# A helical minibinder against a Saganbacteria nucleotidyltransferase domain

The starting design is an 86-residue minibinder that lays two helices and their connecting loop against its target, a polymerase beta nucleotidyltransferase domain-containing protein from Saganbacteria. All structures and binding effects described here are inferred by computation, not observed.

Target sequence: MADNLKEKLVNYFSSQTKVKMAFLYGSYARKTPLFDSDVDIAIYLENGFTKKELNSIWDELISLLKKDVELLVLNDAKEAIAWSAIRGIPLIIRDRNLYTKYMLSVSSAAMDLNNDLEDIWAMKRRLANAQ

Starting design: SPIVKKLIKYFSLQFENLKKASELQEEPLTDNEVKVLADKAKEIIEVAEIMGESDEMIKLLEELLEAVEKRDVEEASKLIEKLLAQ

Computed backbone of the complex, before any changes:
């Protein structure tokens, strides 16, 4: 028996050409779902995507999976939420450069990395000036 | 050093994302992805040197940089695990 949740979703999104990238995240991606867990899915949409089109995807996913689905639209998501979602299992990535740029943007904002780097660069400047 | 360990952890998470994209498409890391990862590895090496990390740590980081440049994702994964276990 194959666990085909991921494969169903990959196949579904392969035909969804207006979805630029999609991820399975949350408990199903971690393989720790509770009995009543929603299937958490994040999508990044092409510009001009309508609410009707979004609702159609949502309904189709529920029908496909026969489970409740929580659908996150990455285009508008807060960076910490987006970073958590895209660390899941990728389902489709149509543009690797867009994905890399997006991933770096949300991860940098979500992680407290900027303060640490500023401290390190300040130290490097002090050491360079002392030499 | 806490800062070097933190930078390695952040690198690990970003690397995992790019690895998953490569695996999804059954294609190697792109030139852009290699450059991004290599630049980040070089930054970690520089910080490790400033913070006075052991020669062993710095050598592992240099091997990680080489693995990234060669697109050897399996070796890079092994090196990251070793670095995080420190």
């Amino acid at each position: 028996m194959a666990d085909n949740l991921k494969e169903k979703l990959v196949n579904y999104f392969s035909s969804q050409t207006k979805v630029k990238m999609a991820f399975l995240y949350g408990s199903y991606a971690r393989k720790t779902p509770l009995f009543d867990s929603d299937v958490d899915i994040a999508i990044y949409l092409e510009n001009g995507f309508t609410k009707k089109e979004l609702n159609s995807i949502w309904d189709e996913l529920i029908s496909l999976l026969k489970k409740d689905v929580e659908l996150l639209v990455l285009n508008d998501a807060k960076e910490a939420i987006a970073w958590s979602a895209i660390r899941g299992i990728p389902l489709i990535i149509r543009d690797r450069n867009l994905y890399t740029k997006y991933m770096l943007s949300v991860s940098s904002a979500a992680m407290d990395l900027n303060n640490d780097l500023e401290d390190i660069w300040a130290m490097k400047r002090r050491l360079a000036n002392a030499q | 050093s806490p800062i070097v360990k933190k930078l390695i952890k952040y690198f690990s998470l970003q690397f995992e994302n790019l690895k998953k994209a490569s695996e999804l498409q059954e294609e190697p890391l792109t030139d852009n992805e290699v450059k991004v990862l290599a630049d980040k590895a070089k930054e970690i090496i520089e910080v490790a040197e400033i913070m006075g990390e052991s020669d062993e740590m710095i050598k592992l980081l240099e091997e990680l940089l080489e693995a990234v440049e060669k697109r050897d994702v399996e070796e890079a994964s092994k090196l990251i695990e070793k670095l995080l276990a420190q």

The binder's first helix runs from the target's D116 and I120, past M111 and M103, to a strand spanning P90 to I93. The loop passes the target's R96, and the second helix returns over L104 toward I120 and K124. Each step makes one replacement in the parent sequence, the best design so far, and is compared with it.

## Q14->R

What does Q14->R do midway along the first helix?

Computed binding goes down sharply, and the replacement is dropped. The binder's Q14 lies against the target's M103 and M111 and hydrogen-bonds to S107. With arginine there is no reliable pose to inspect, but a long, charged side chain plausibly suits these methionines poorly.

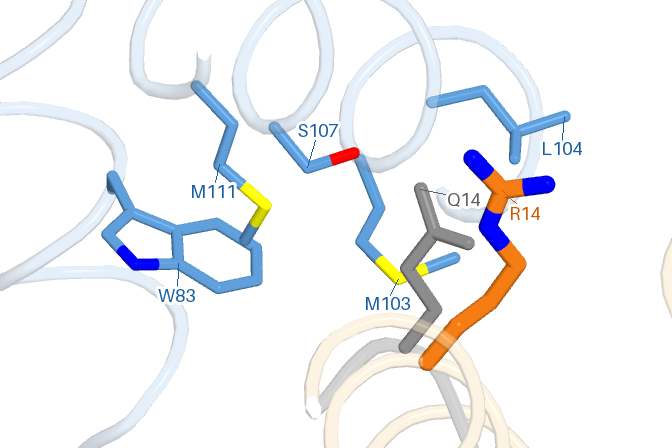
Q14->R near the target's M103, S107 and M111, with the old side chain gray, the new one orange and target residues blue. Only one of the repeated predictions is pictured each time, with dashes for its possible hydrogen bonds; a bond that most other predictions lack is treated as absent in the text.

## V47->D

How does the second helix respond to V47->D?

Predicted binding is about level, so valine stays. The binder trades a nonpolar contact with the target's I120 for a salt bridge to K124. Its own E46 loses a bridge to that same lysine, so the changes may cancel.

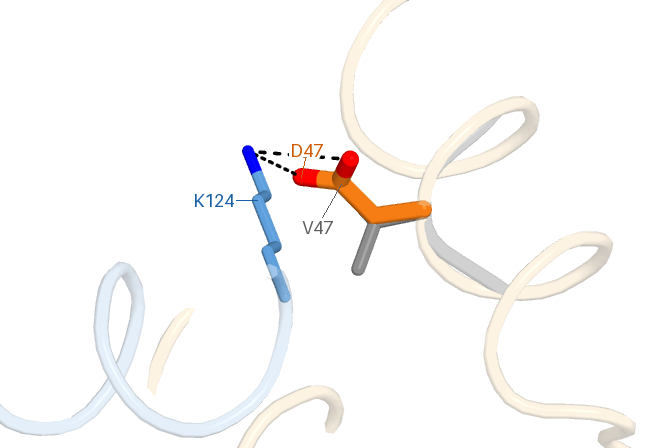
V47->D and the target's K124, with the old binder laid onto the new pose.

## Q25->F

What comes of Q25->F at the end of the first helix?

It is expected to hurt and is not kept. The binder's Q25 hydrogen-bonds to the target's R96 and the backbone of I93. Phenylalanine touches both but can make neither bond. The binder's L18, A21 and L24 each lose a contact too, suggesting that the ring unseats this end of the helix.

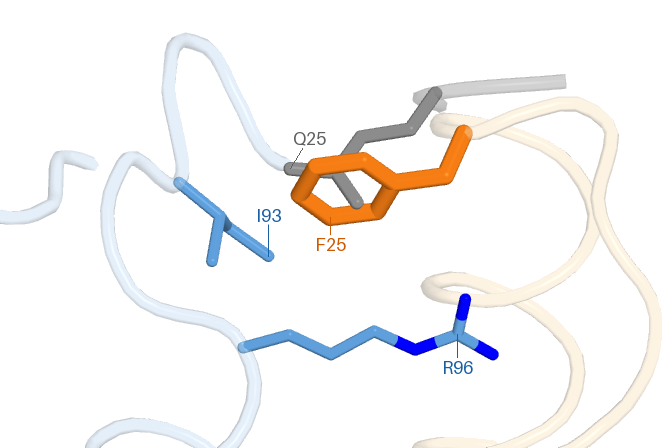
Q25->F beside the target's I93 and R96.

## L29->D

How does L29->D fare in the loop?

The variant is far less likely to bind, by the model, and leucine stays. The binder's L29 only grazes the target's R96. Aspartate might seem a natural partner for arginine, but the model cannot place this variant with confidence, and the contacts leave the loss unexplained.

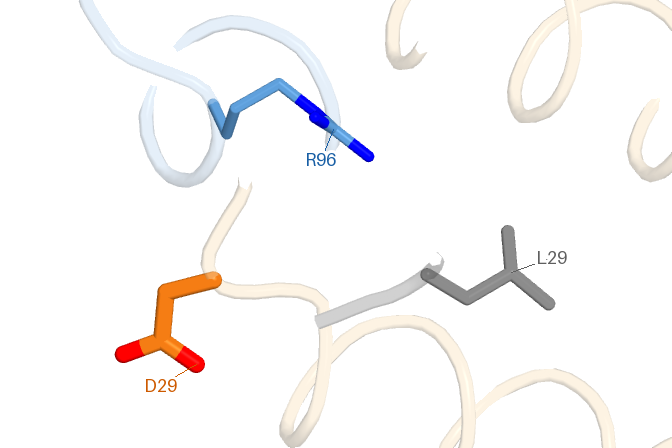
L29->D near the target's R96, with the variant laid onto the earlier design's pose.

## Q25->N

What follows from Q25->N?

The modelled interaction gets stronger, and this becomes the parent sequence. Asparagine, one carbon shorter than glutamine, keeps the hydrogen bond to the backbone of the target's I93 and lets go of R96, which gains a salt bridge with the binder's E27. That bridge also appears with phenylalanine, so the advantage probably depends on keeping the backbone bond with a compact side chain.

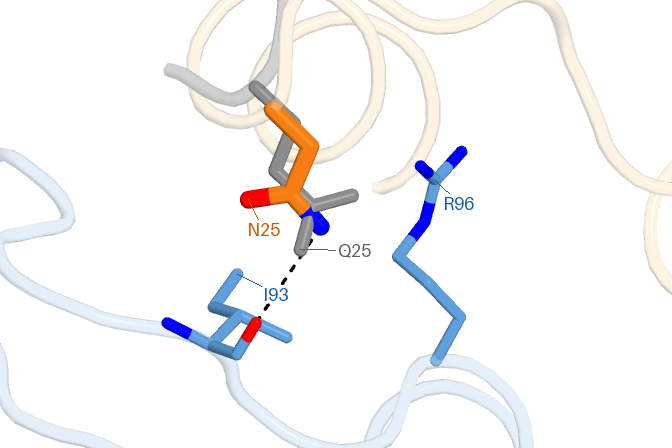
Q25->N beside the target's I93 and R96.

## Q14->K

What is the effect of Q14->K?

It scores far below the parent sequence in the model and is discarded. The pose is too uncertain to say what replaces glutamine's contacts with the target's M103, S107 and M111. Like arginine, lysine would bring a positive charge to a largely nonpolar patch.

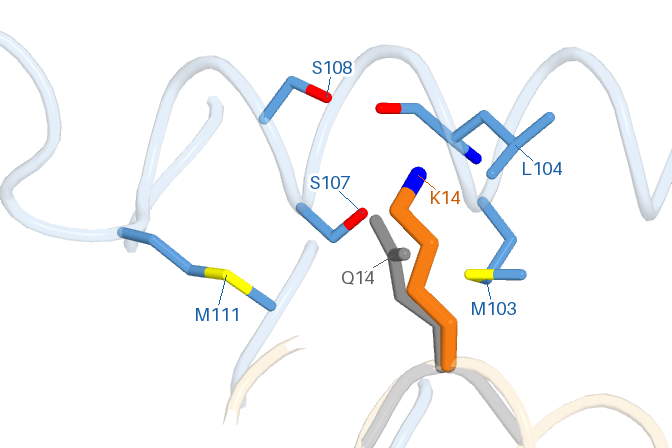
Q14->K near the target's M103, S107 and M111, with the variant laid onto the earlier design's pose.

## E43->Q

Where does E43->Q, in the second helix, leave the design?

Computed binding hardly moves, and the parent sequence stands. The binder's E43 has no consistent partner at this stage, and glutamine merely brushes the target's L117. The charge here appears to matter little.

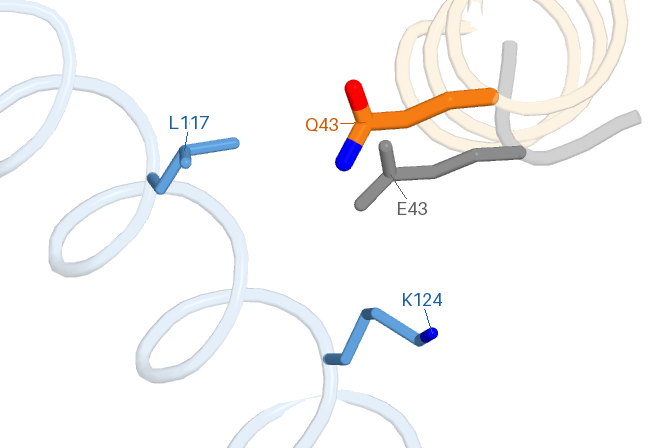
E43->Q near the target's L117 and K124.

## E33->L

What happens with E33->L, early in the second helix?

The modelled interaction gets much weaker, so glutamate is retained. The binder's E33 forms a salt bridge with the target's R96, which leucine cannot do. Losing that pair is a likely cause, though no dependable pose emerges to confirm it.

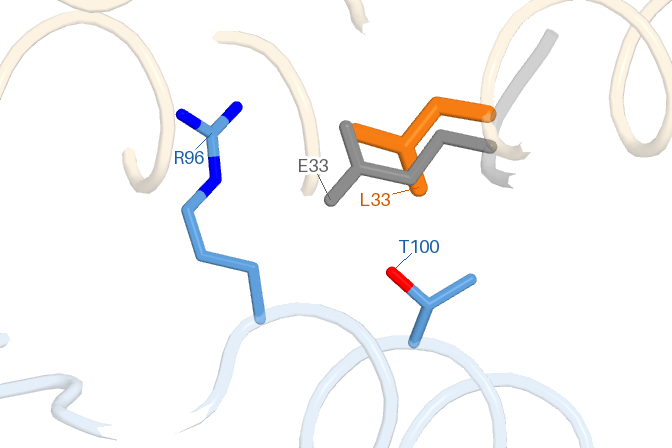
E33->L near the target's R96 and T100.

## S22->D

How does S22->D play out, late in the first helix?

It is expected to hurt badly and is left behind. Serine only skims the target's R96, whereas aspartate forms a salt bridge with it. However, the binder's A21 and T30 lose touch with R96, and N25 loses its backbone bond to the target's I93. The new pair seems to disrupt an arrangement worth more than itself.

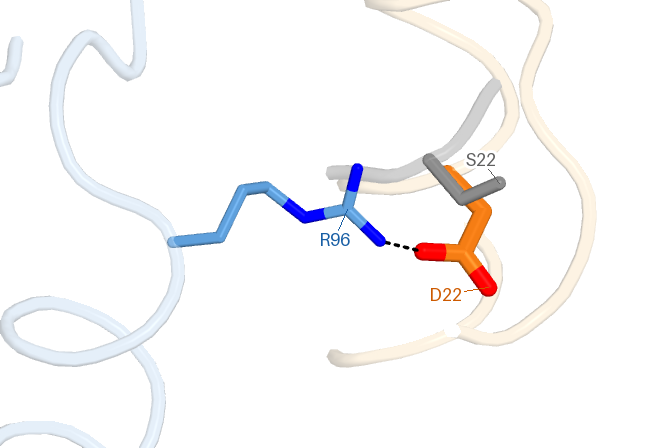
S22->D beside the target's R96.

## L24->M

What does the model make of L24->M, near the first helix's end?

Computed binding goes down, and leucine remains. The binder's L24 rests on the target's P90, L91, I92 and I93. Methionine misses I93, so branched leucine may fit this strand better than a more flexible, unbranched chain.

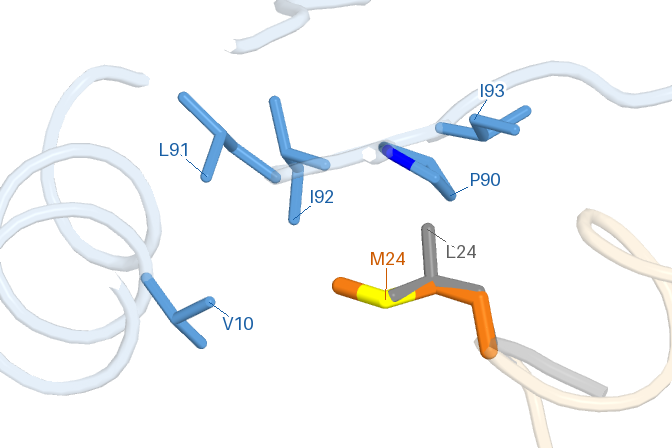
L24->M with the target's V10, P90, L91, I92 and I93.

## L29->G

What does L29->G mean for the design?

The variant is much less likely to bind, by the model, and is set aside. Both residues make only glancing contact with the target's R96, so the interface offers little explanation. Since aspartate also fares poorly here, leucine may be supporting the shape of the binder's own loop.

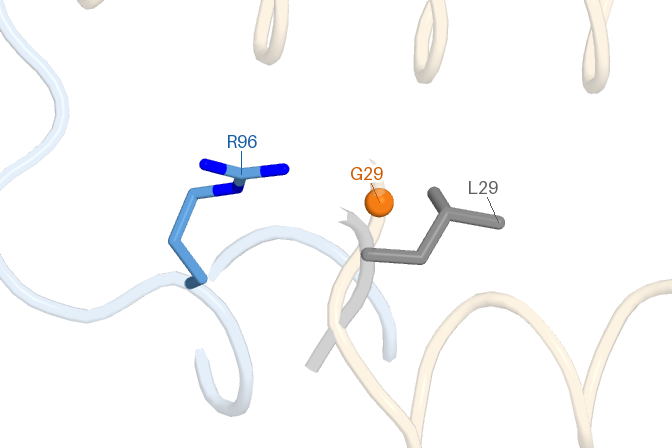
L29->G near the target's R96.

## E27->R

How does the loop take E27->R?

Predicted binding falls steeply, and the parent sequence is unchanged. The binder's E27 forms a salt bridge with the target's R96. Reversing its charge would turn attraction into repulsion, a reasonable explanation even though the variant's pose is unresolved.

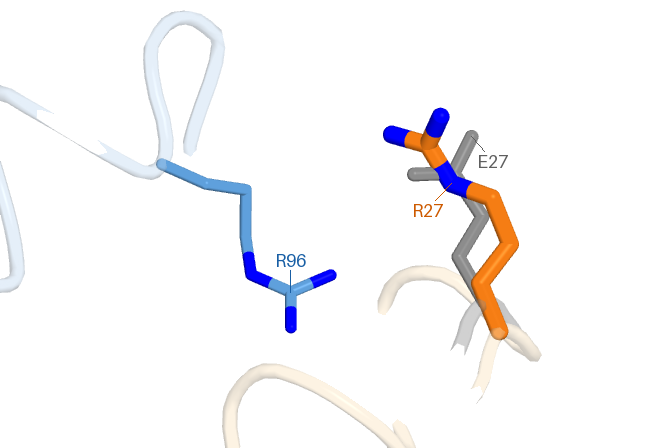
E27->R near the target's R96.

## N25->W

What results from N25->W?

The model scores it far below the parent sequence, so asparagine stays. Tryptophan keeps a hydrogen bond to the backbone of the target's I93 and spreads over I93, R94 and R96. Yet, as with phenylalanine, the binder's A21 parts from the target's R96, and its L24 from L91. Bulk here appears to displace neighbouring contacts.

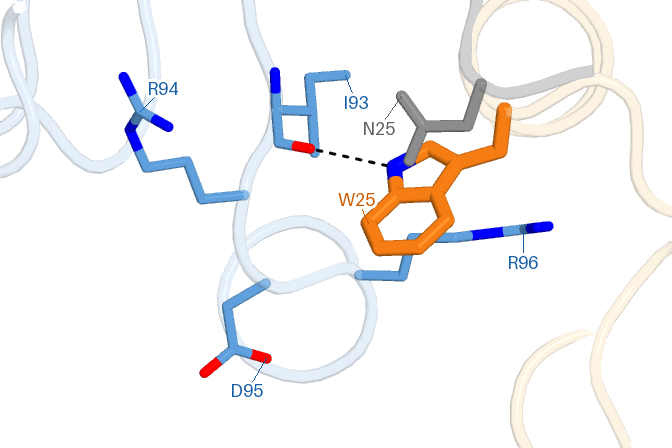
N25->W beside the target's I93, R94, D95 and R96.

## K6->R

What does K6->R bring to the start of the first helix?

It is expected to help and joins N25 in the parent sequence. Both side chains form a salt bridge with the target's D116, and the binder's Y10 now touches that aspartate too. Arginine's broad, flat charged group may pair with the carboxylate more favorably.

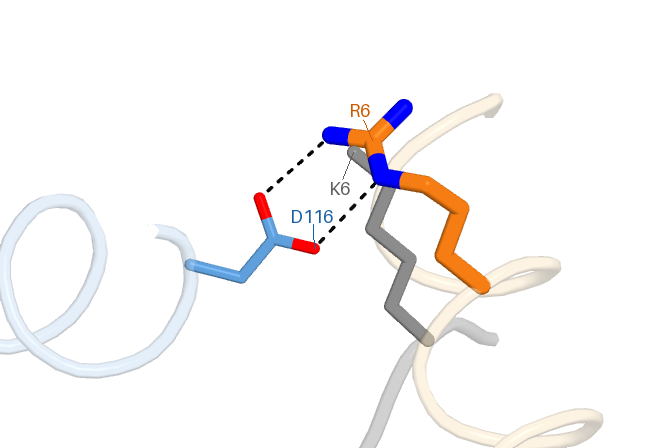
K6->R beside the target's D116.

## P28->W

How does P28->W turn out in the loop?

Computed binding goes down a long way, and proline is kept. Neither residue does more than brush the target's R96, and the small contact shifts elsewhere do not account for the drop. Proline restricts the backbone, so it may help hold the loop in shape.

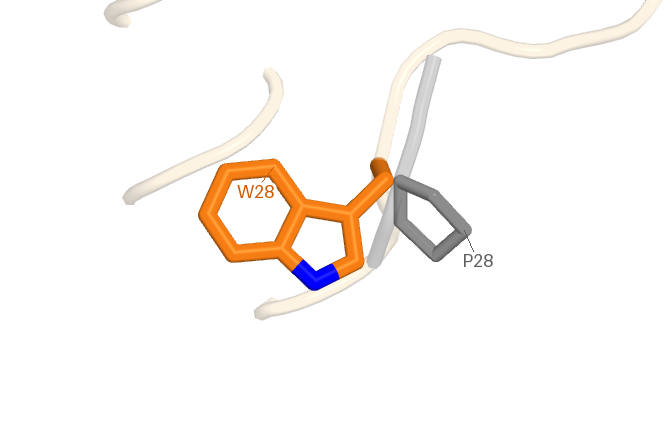
P28->W, with no target residue close enough to be drawn.

## Q14->R alongside R6 and N25

What does Q14->R do in the current parent sequence?

The modelled interaction gets weaker, and arginine is again passed over. This time there is a pose: arginine keeps glutamine's contacts with the target's M103, L104 and S107, adds a hydrogen bond to S108 and loses M111. The extra bond may not repay the cost of a charge among nonpolar residues.

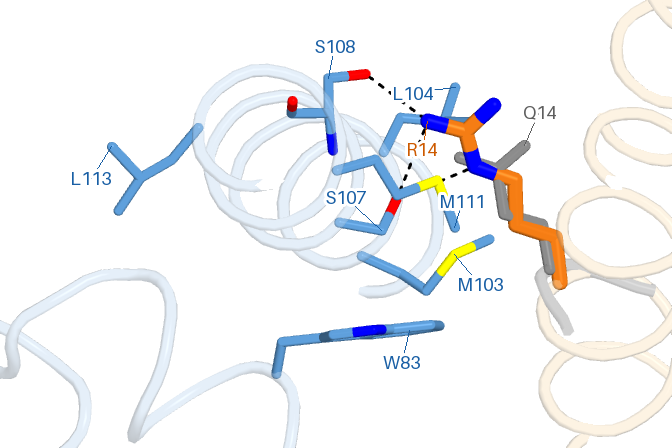
Q14->R among the target's M103, L104, S107, S108 and M111.

## E33->I

What is the outcome of E33->I?

It is expected to hurt severely and is not adopted. The salt bridge to the target's R96 gives way to faint contact with R96 and T100, while the binder's L18, A21 and T30 each lose a contact. Together with the leucine result, this suggests that glutamate anchors the region.

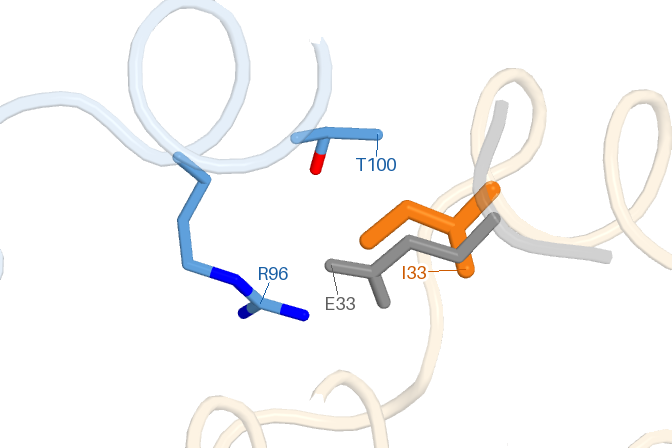
E33->I near the target's R96 and T100.

## Q14->L

How does Q14->L compare?

This variant is more likely to bind, by the model, and becomes the parent sequence. Leucine stays against the target's M103 and L104, giving up M111 and the hydrogen bond to S107. Nearby contacts rearrange, with the binder's R6 reaching the target's L113 and the backbone of D112. Given the arginine and lysine results, the patch seems to value nonpolar contact above hydrogen bonds from this position.

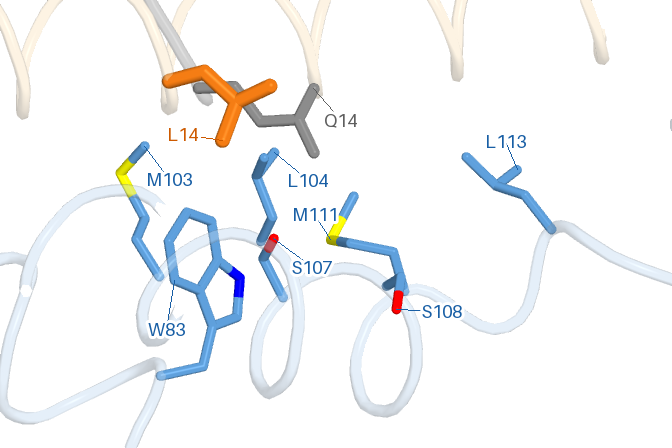
Q14->L among the target's M103, L104, S107 and M111.

## V47->A

What difference does V47->A make?

Computed binding stays about the same, and valine is retained. Alanine still meets the target's I120 but no longer reaches W121. With aspartate also tolerated, this binder position appears undemanding.

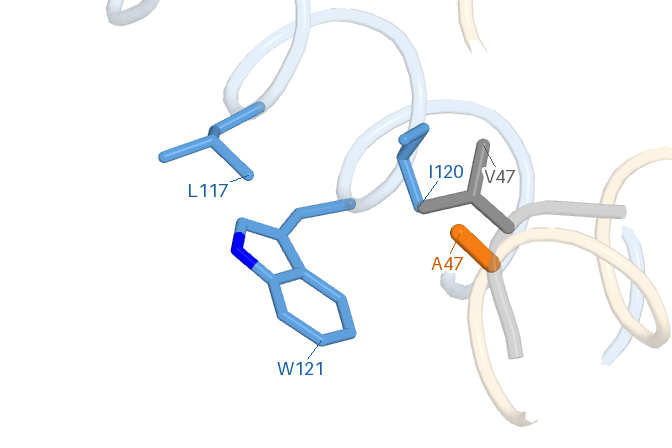
V47->A near the target's L117, I120 and W121.

## K6->R + Q14->L + Q25->N

The best design overall carries these three replacements. It scores far above the starting design in the model, and its interface is predicted with confidence.

Final design: SPIVKRLIKYFSLLFENLKKASELNEEPLTDNEVKVLADKAKEIIEVAEIMGESDEMIKLLEELLEAVEKRDVEEASKLIEKLLAQ

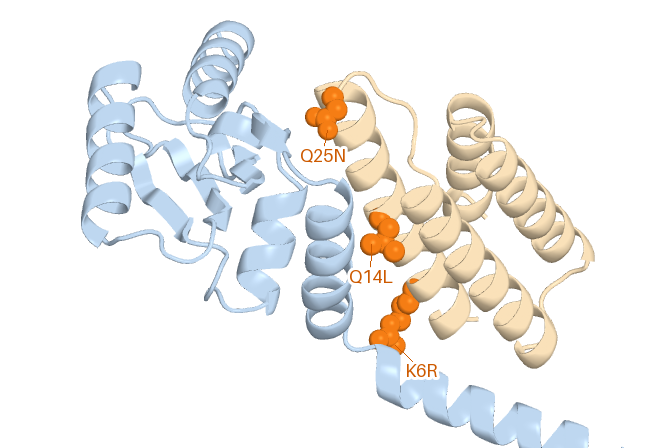
The whole final complex, with the target pale blue, the binder pale orange and the side chains changed from the start as orange spheres.

## What this target wants from a binder

The predictions favor a first helix that matches each patch it crosses: arginine at binder position 6 for the target's D116, nonpolar leucine at 14 for M103 and L104, branched leucine at 24 for the strand from P90 to I93, and compact asparagine at 25 for the backbone of I93. The binder's Y10, N17 and K20 also make extensive contacts, though no step tests them.

Around the target's R96, the predictions favor glutamates at binder positions 27 and 33, with P28 and L29 preserved despite their minimal contact. Positions 43 and 47 tolerate the replacements tried.

The model argues against positive charge at binder positions 14 or 27, aromatic bulk at 25, nonpolar side chains at 33 and an extra acid at 22. On this surface, a new salt bridge or hydrogen bond is expected to be a poor trade when it displaces the contacts around it.